# Editing a minibinder against an Acidobacteriota DeoR-type protein

The target is an HTH deoR-type domain-containing protein from an Acidobacteriota bacterium, possibly just one domain of it: MNSTEMMRREILRLAGATARSAFINVRRISAFYNVPEKTVRSELTKLADENRIRLAGWDGRQVRPLAEWRNREEFVENSPEGFPVRVELVE

The starting design is a 65-residue minibinder: MLEEYIEKLAKFVEEGDKESFEEVERIMVEMFSEKDKNGFDKEQKKKMDRIWDLYYEYLEKIRRN

Co-folded model of the target and the binder:
């Protein structure tokens, strides 16, 4: 199992705590699995596209749902380093 | 302020109550807001790392209950 698959499983495990959502520290995930932060965010958008999660990111003022972002590249490339992503399981 | 968050989260981890989840997330959001408004120096970043440790520990605790 590659690092990307292990990373995806851990993110879903964290969000699957009884509350069904969690803040994910992208920097910690990136460091632990040795992948770029933008790769972590890209995989999160893929999970959202698969309708596995609902995703929100910090836009410099607030945590804002991905559906409100103008485009995916802004979320992937421009999210402030070290700020969290909120991941909520869809079901 | 970060020390206060550490103290509160440590208590929530000790208690392990699922009912505290909303308050735990509120603390995290408050920390994010403070970082964005004021920036964190090196010592504050260490405390932020401690807060993240406690957050994940709390999630593990309520996951097992």
């Amino acid at each position: 199992m590659n690092s990307t698959e292990m990373m995806r499983r851990e993110i879903l495990r964290l969000a699957g705590a009884t509350a069904r959502s969690a803040f994910i520290n992208v920097r910690r995930i990136s460091a632990f699995y040795n992948v770029p932060e933008k790769t972590v965010r890209s995989e999160l958008t893929k999970l959202a596209d698969e309708n596995r999660i609902r995703l929100a990111g910090w836009d410099g003022r607030q945590v804002r749902p991905l559906a409100e972002w103008r485009n995916r590249e802004e979320f992937v490339e421009n999210s402030p380093e070290g700020f969290p992503v909120r991941v909520e399981l869809v079901e | 302020m970060l020390e206060e968050y550490i103290e509160k989260l440590a208590k929530f981890v000790e208690e392990g109550d699922k009912e505290s989840f909303e308050e735990v997330e509120r603390i995290m959001v408050e920390m994010f807001s403070e970082k964005d408004k004021n920036g964190f120096d090196k010592e504050q970043k260490k405390k932020m790392d401690r807060i993240w440790d406690l957050y994940y520990e709390y999630l593990e605790k309520i996951r097992r209950n």

The site centers on the target's strand residue F23, with W58, F83 and P84 to one side and the loop from T18 to S21 to the other. The target's R13, R28 and R86 add positive charge. The binder covers this surface with its second and third helices, and every edit is made in the binder. All structures and binding effects here are computed, not measured.

## Trial 1: D36E

D36E leaves predicted binding essentially unchanged. In helix 2, the binder's D36 lies against the target's W58 and F83. The longer glutamate hydrogen-bonds to W58 and reaches G60 but leaves F83, apparently an even trade. The starting design remains the running best.

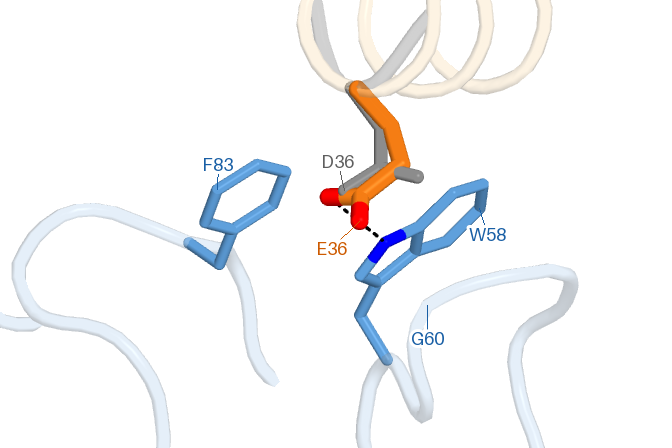
D36E beside the target's W58, G60 and F83, with the old side chain gray, the new one orange and target residues blue. Dashes in these pictures mark polar contacts in a single prediction; only those that persist from model to model count as bonds in the text.

## Trial 2: F32R and L59K

With F32R and L59K together, the modelled interaction is severely undermined, and the binder has no reliable placement. Its F32 had nestled among the target's F23, W58 and P84, while its L59, in helix 3, rested on the target's A17. Both edits put charge against nonpolar surface, which is probably costly, but their effects cannot be separated. Neither is kept.

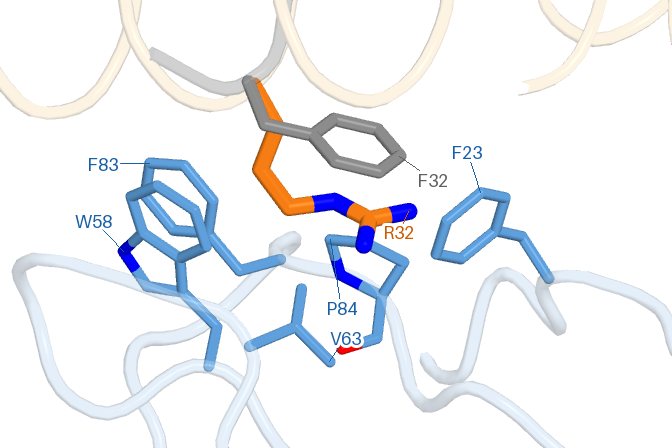
F32R, overlaid on the earlier design's pose, with the target's F23, W58, V63, F83 and P84.

## Trial 3: K18M and Y56H

In the K18M and Y56H variant, predicted recognition of the target is about as good as before. Methionine settles against the target's T18, which the lysine only grazed. Histidine gives up the tyrosine's packing on the target's L14 and N25 and its hydrogen bond to the N25 backbone, and the binder's F21 leaves the target's A19. Gains and losses may cancel, or all may be minor. The pair is set aside.

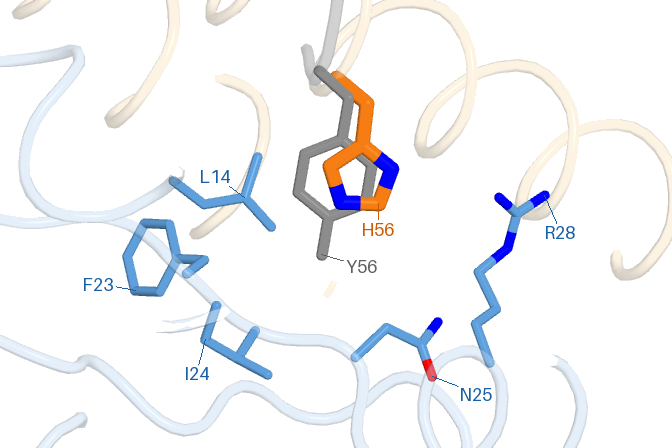
Y56H with the target's L14, F23, I24, N25 and R28.

## Trial 4: F21Y

Within the binder, F21Y does not appreciably alter predicted affinity. The helix 2 phenylalanine leans on the target's A19, whereas tyrosine lies against T18 and hydrogen-bonds to the S21 backbone. A hydrogen bond at an exposed loop competes with water, which may be why it adds so little. F21 stays.

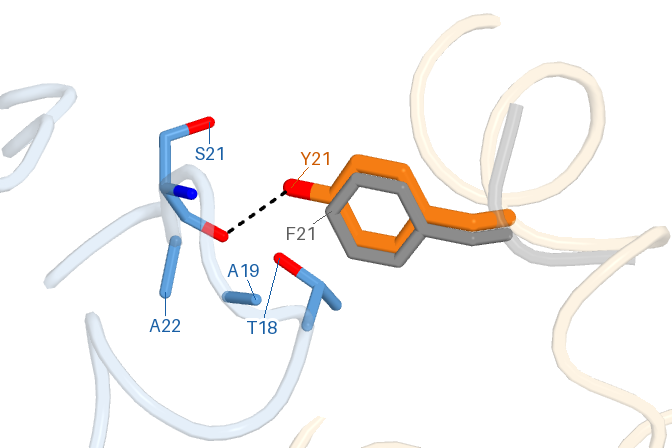
F21Y beside the target's T18, A19, S21 and A22.

## Trial 5: Y55M

With Y55M, affinity is expected to fall sharply, and the model finds no convincing complex. The binder's Y55, in helix 3, both packs against the target's F23 and hydrogen-bonds to its backbone. Methionine is hydrophobic but has neither ring nor hydroxyl, so that combination probably matters. Y55 is retained.

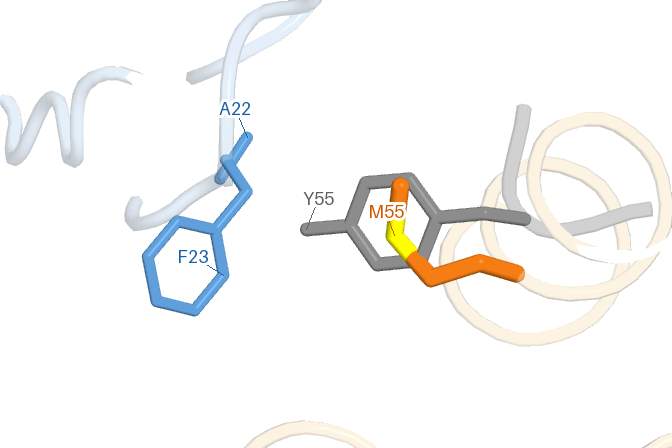
Y55M with the target's A22 and F23.

## Trial 6: Y56F

Between the running best and the Y56F variant, neither is clearly the better predicted binder. Phenylalanine preserves the packing on the target's L14 and N25 and loses the hydrogen bond to the N25 backbone. In line with trial 3, this hydroxyl seems dispensable. The running best is unchanged.

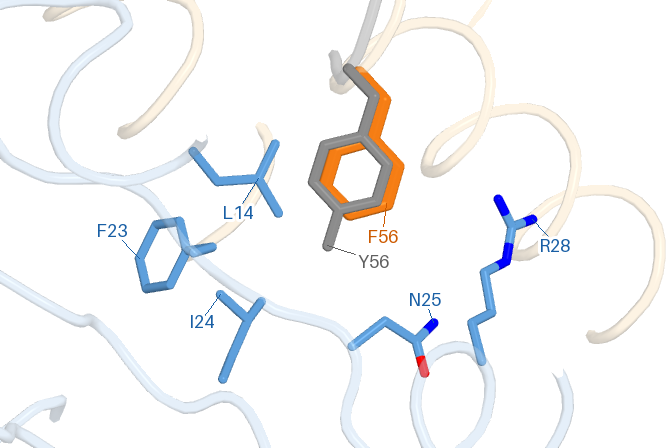
Y56F with the target's L14, F23, I24, N25 and R28.

## Trial 7: D49Y and E60M

D49Y and E60M together weaken predicted binding. In helix 3, the binder's D49 makes a backbone hydrogen bond with the target's R28, while tyrosine only brushes N25, R27, R28 and E81. Methionine replaces the salt bridge from the binder's E60 to the target's R13 with simple packing. Either loss of an acid near arginine could be responsible, and both edits are dropped.

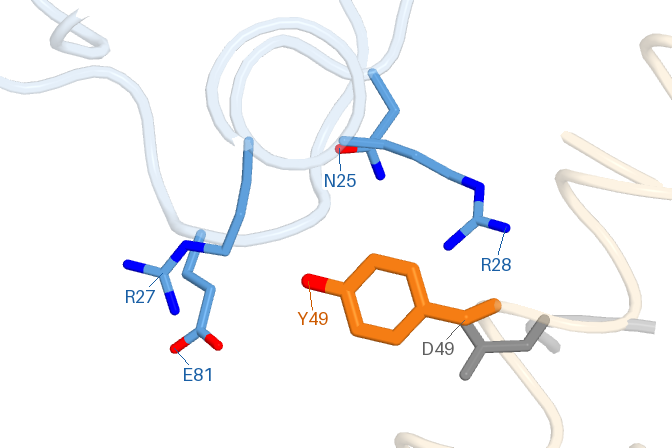
D49Y near the target's N25, R27, R28 and E81.

## Trial 8: E60P

After E60P, the modelled interaction is largely undisturbed. Proline makes no lasting target contact, so the salt bridge to the target's R13 disappears, but so does the unfavorable approach of the binder's R63 to that arginine. The binder's L59 also picks up the target's T18, while its F21 leaves A19. The bridge appears expendable, and proline is probably tolerated because helix 3 is near its end. The edit is not adopted.

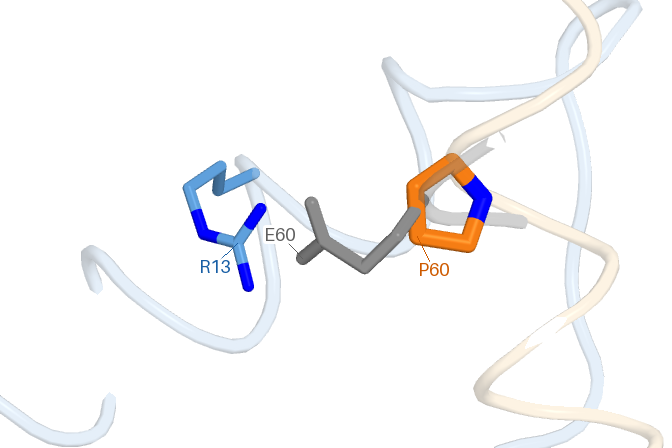
E60P and the target's R13.

## Trial 9: E25V

In the E25V variant, predicted recognition is far poorer, with no dependable binding pose. From helix 2, the binder's E25 lays its side chain against the target's F23 and forms a salt bridge with R86. Valine has neither the reach nor the charge and is also a poorer helix former, any of which could contribute. E25 stays.

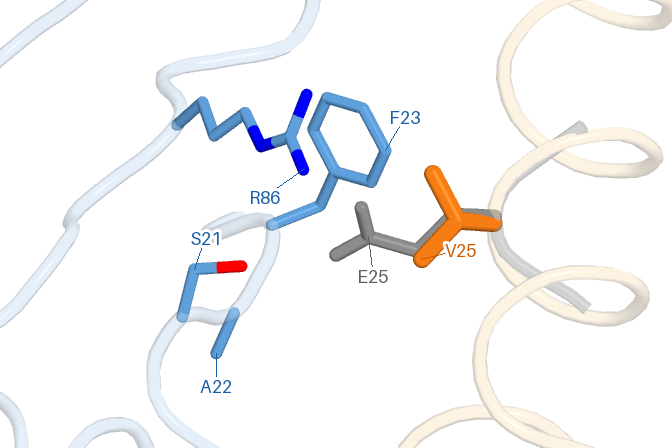
E25V with the target's S21, A22, F23 and R86.

## Trial 10: S33A

The S33A change makes little difference to the binder's predicted affinity. In helix 2, alanine packs on the target's W58, which serine hardly reached, while the binder's K35 loses contact with the target's F83. This looks like a small reshuffle at the rim, and it is not carried forward.

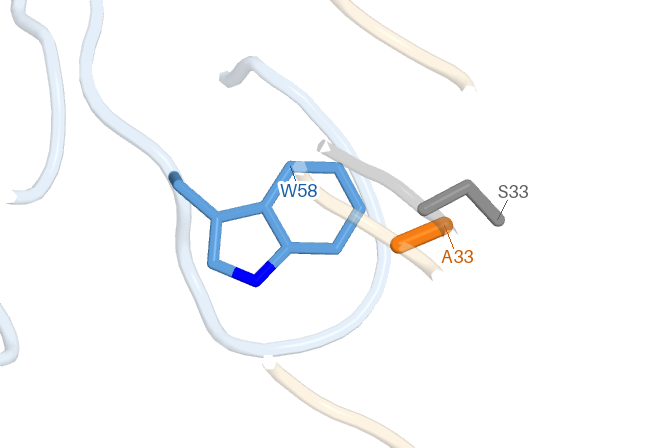
S33A beside the target's W58.

## Trial 11: F21I

With F21I, affinity is expected to stay about where it is. Isoleucine gives up the contact with the target's A19 and only skims T18. Elsewhere, the binder's S33 meets the target's W58 and its K35 leaves F83. Together with F21Y, this suggests that position 21 is permissive and needs no ring. The starting design is still the running best.

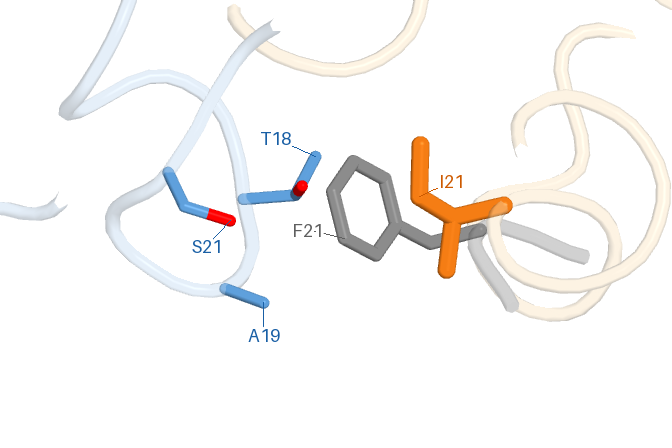
F21I near the target's T18, A19 and S21.

## Trial 12: D49W

Of the running best and the D49W variant, the better predicted binder is the running best. Tryptophan packs against the target's N25, R27 and E81, but the backbone hydrogen bond with R28 is gone. As this edit comes alone, it suggests that D49Y could account for the decline in trial 7. A small acid seems to suit this arginine-rich spot better than a bulky ring, and D49 is kept.

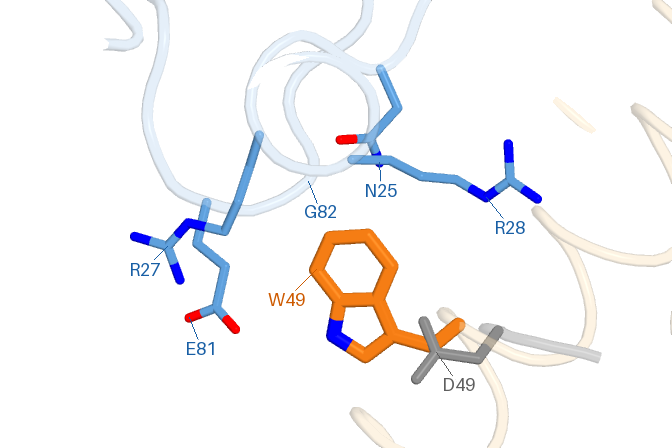
D49W with the target's N25, R27, R28, E81 and G82.

## Trial 13: D36A

D36A strengthens predicted binding. Alanine touches the same target residues as aspartate, W58 and F83, and the binder's neighboring K35 gains a hydrogen bond to the target's G82 backbone. Alanine favors a helix and avoids holding a short, charged side chain against aromatic rings, which may let this end of helix 2 seat better. The D36A variant becomes the running best.

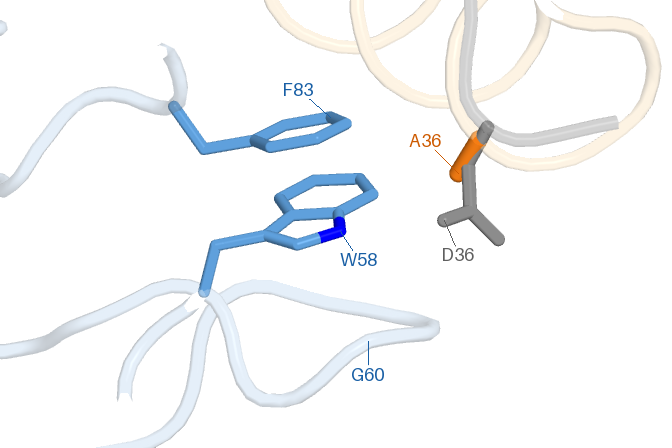
D36A beside the target's W58, G60 and F83.

## Trial 14: F32M

Due to F32M, the modelled interaction is undermined. In the running best, the binder's F32 contacts the target's W58, F83 and P84, whereas methionine reaches F23 and P84. The binder's K35 loses its bond to the target's G82, though its W52 gains packing on R28. Hydrophobicity alone seems insufficient here, and with trial 2 this points to a preference for the aromatic ring. F32 stays.

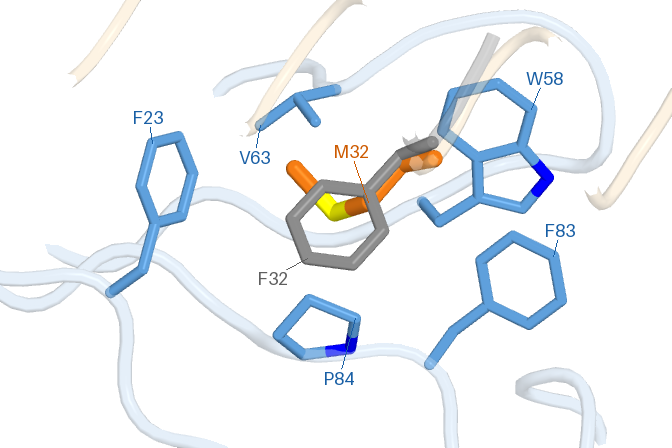
F32M among the target's F23, W58, V63, F83 and P84.

## Trial 15: A36M

In the A36M variant, predicted recognition is poorer. Methionine keeps the target's W58 and F83 and adds P80, but its neighbors pay: the binder's F32 leaves W58, and its K35 loses both G82 and F83. Length alone is an unlikely cause, since glutamate was tolerated in trial 1. More plausibly, methionine competes for surface those neighbors were using. A36 is retained.

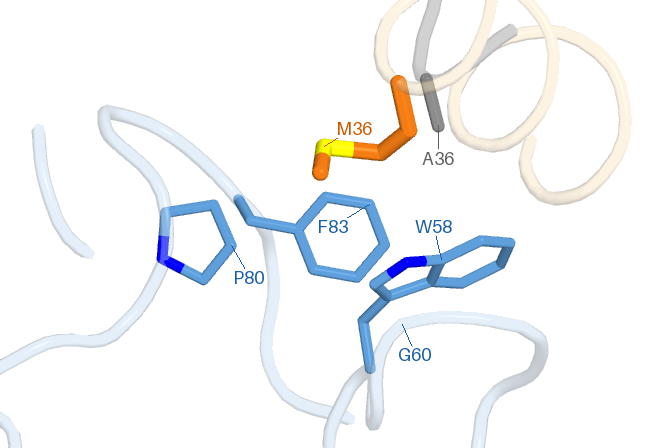
A36M with the target's W58, G60, P80 and F83.

## Trial 16: E25P

Within the binder, E25P greatly decreases predicted affinity, and no credible pose remains. Like valine, proline cannot reproduce the glutamate's packing on the target's F23 together with its salt bridge to R86. In the middle of helix 2, it probably distorts the backbone too. The edit is discarded.

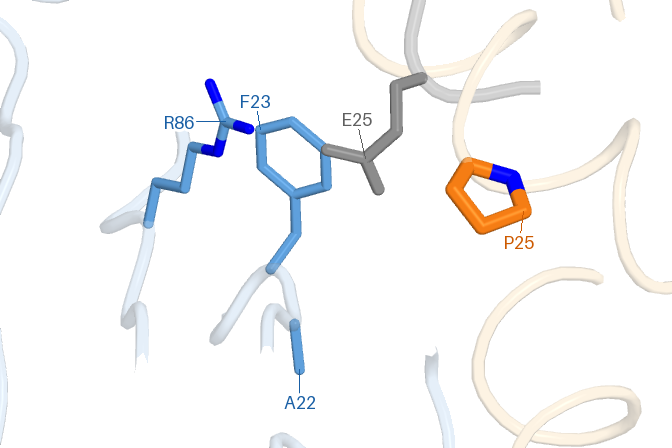
E25P with the target's A22, F23 and R86.

## Trial 17: K18E and A36E

With K18E and A36E together, affinity is expected to increase. The binder's residue 18 trades packing on the target's T18 for a salt bridge with R20, and its F21 shifts from A19 to R20. Its E36 lies against the target's G60 and F83, where alanine touched W58 and F83. Backbone hydrogen bonds from the binder's K35 and Y56 side chains, to the target's G82 and F23 respectively, are lost.

The charge reversal near the target's R20 is an attractive explanation, since glutamate at 36 brought no gain over aspartate in trial 1. However, K18E is never tested alone, so the gain belongs to the pair. Both edits enter the running best.

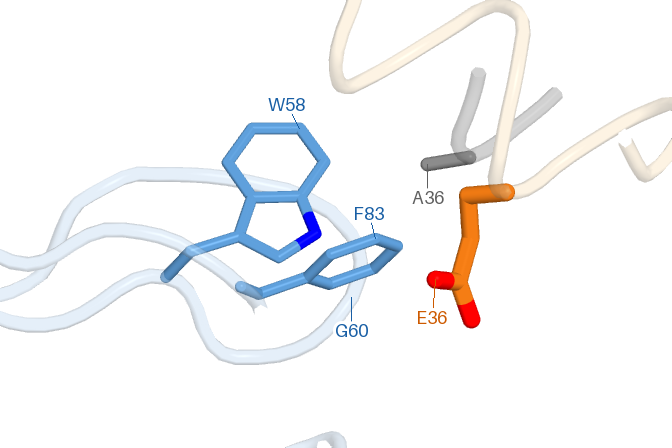
A36E beside the target's W58, G60 and F83.

## Trial 18: M48E

Of the running best and the M48E variant, the better predicted binder is the variant. In helix 3, methionine has no persistent target contact and glutamate only grazes the target's G82, so local contacts do not explain the gain. Farther away, the binder's E36 hydrogen-bonds to the target's W58, its L59 packs on T18 and its R64 bonds to the T18 backbone, while its E60 loses the bridge to R13. A subtle reseating of the binder is possible. M48E is kept.

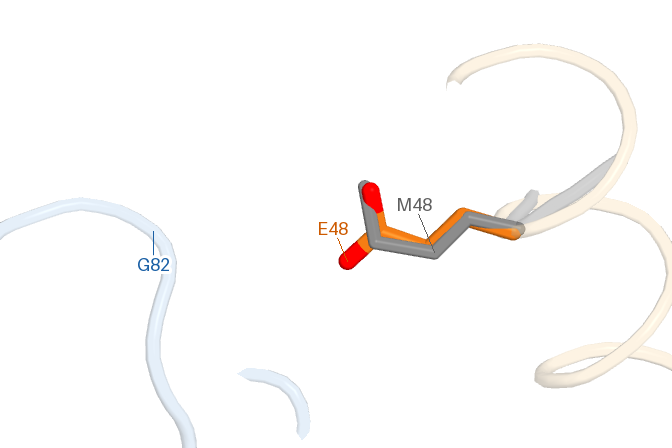
M48E and the target's G82.

## The resulting design

The best design overall carries K18E, D36E and M48E relative to the start: MLEEYIEKLAKFVEEGDEESFEEVERIMVEMFSEKEKNGFDKEQKKKEDRIWDLYYEYLEKIRRN

It is predicted to bind far better than the starting design, with a confidently modelled interface.

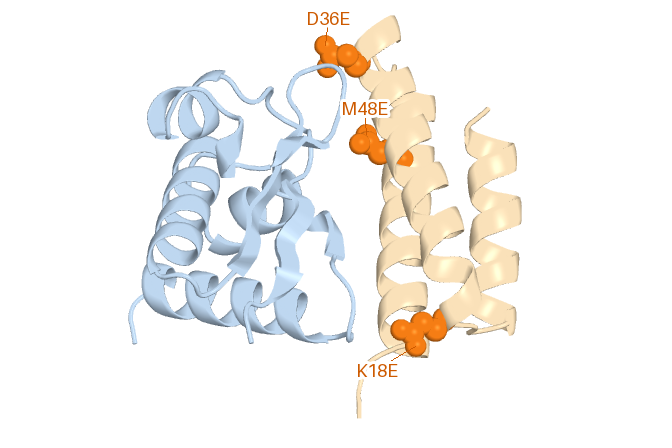
The whole final complex, with the target pale blue, the binder pale orange and side chains that differ from the start as orange spheres.

## What this target wants from a binder

The predictions favor enclosing the target's F23 with the binder's E25, F32 and Y55. Position 25 does best as a glutamate reaching the target's R86, position 32 as an aromatic ring against W58, F83 and P84, and position 55 as a tyrosine bonding to the F23 backbone. The binder's M28, V29 and W52 complete this nonpolar core, though they are never edited.

Around the core, the models favor acids facing the target's arginines: the binder's E18 and E22 pair with R20, and its D49 and D53 sit by R28. Of these, only D49 is supported by a single edit. The binder's position 36 does well as alanine, or as glutamate alongside E18, and glutamate is preferred over methionine at 48. Its positions 21, 33, 56 and 60 tolerate the single substitutions tried.

The predictions argue against valine or proline at binder position 25, methionine at 32, 36 or 55, bulky aromatics at 49, and positive charges placed at 32 and 59 together. Extra packing at the rim seems a poor trade when it displaces a neighbor or costs a well-placed polar contact.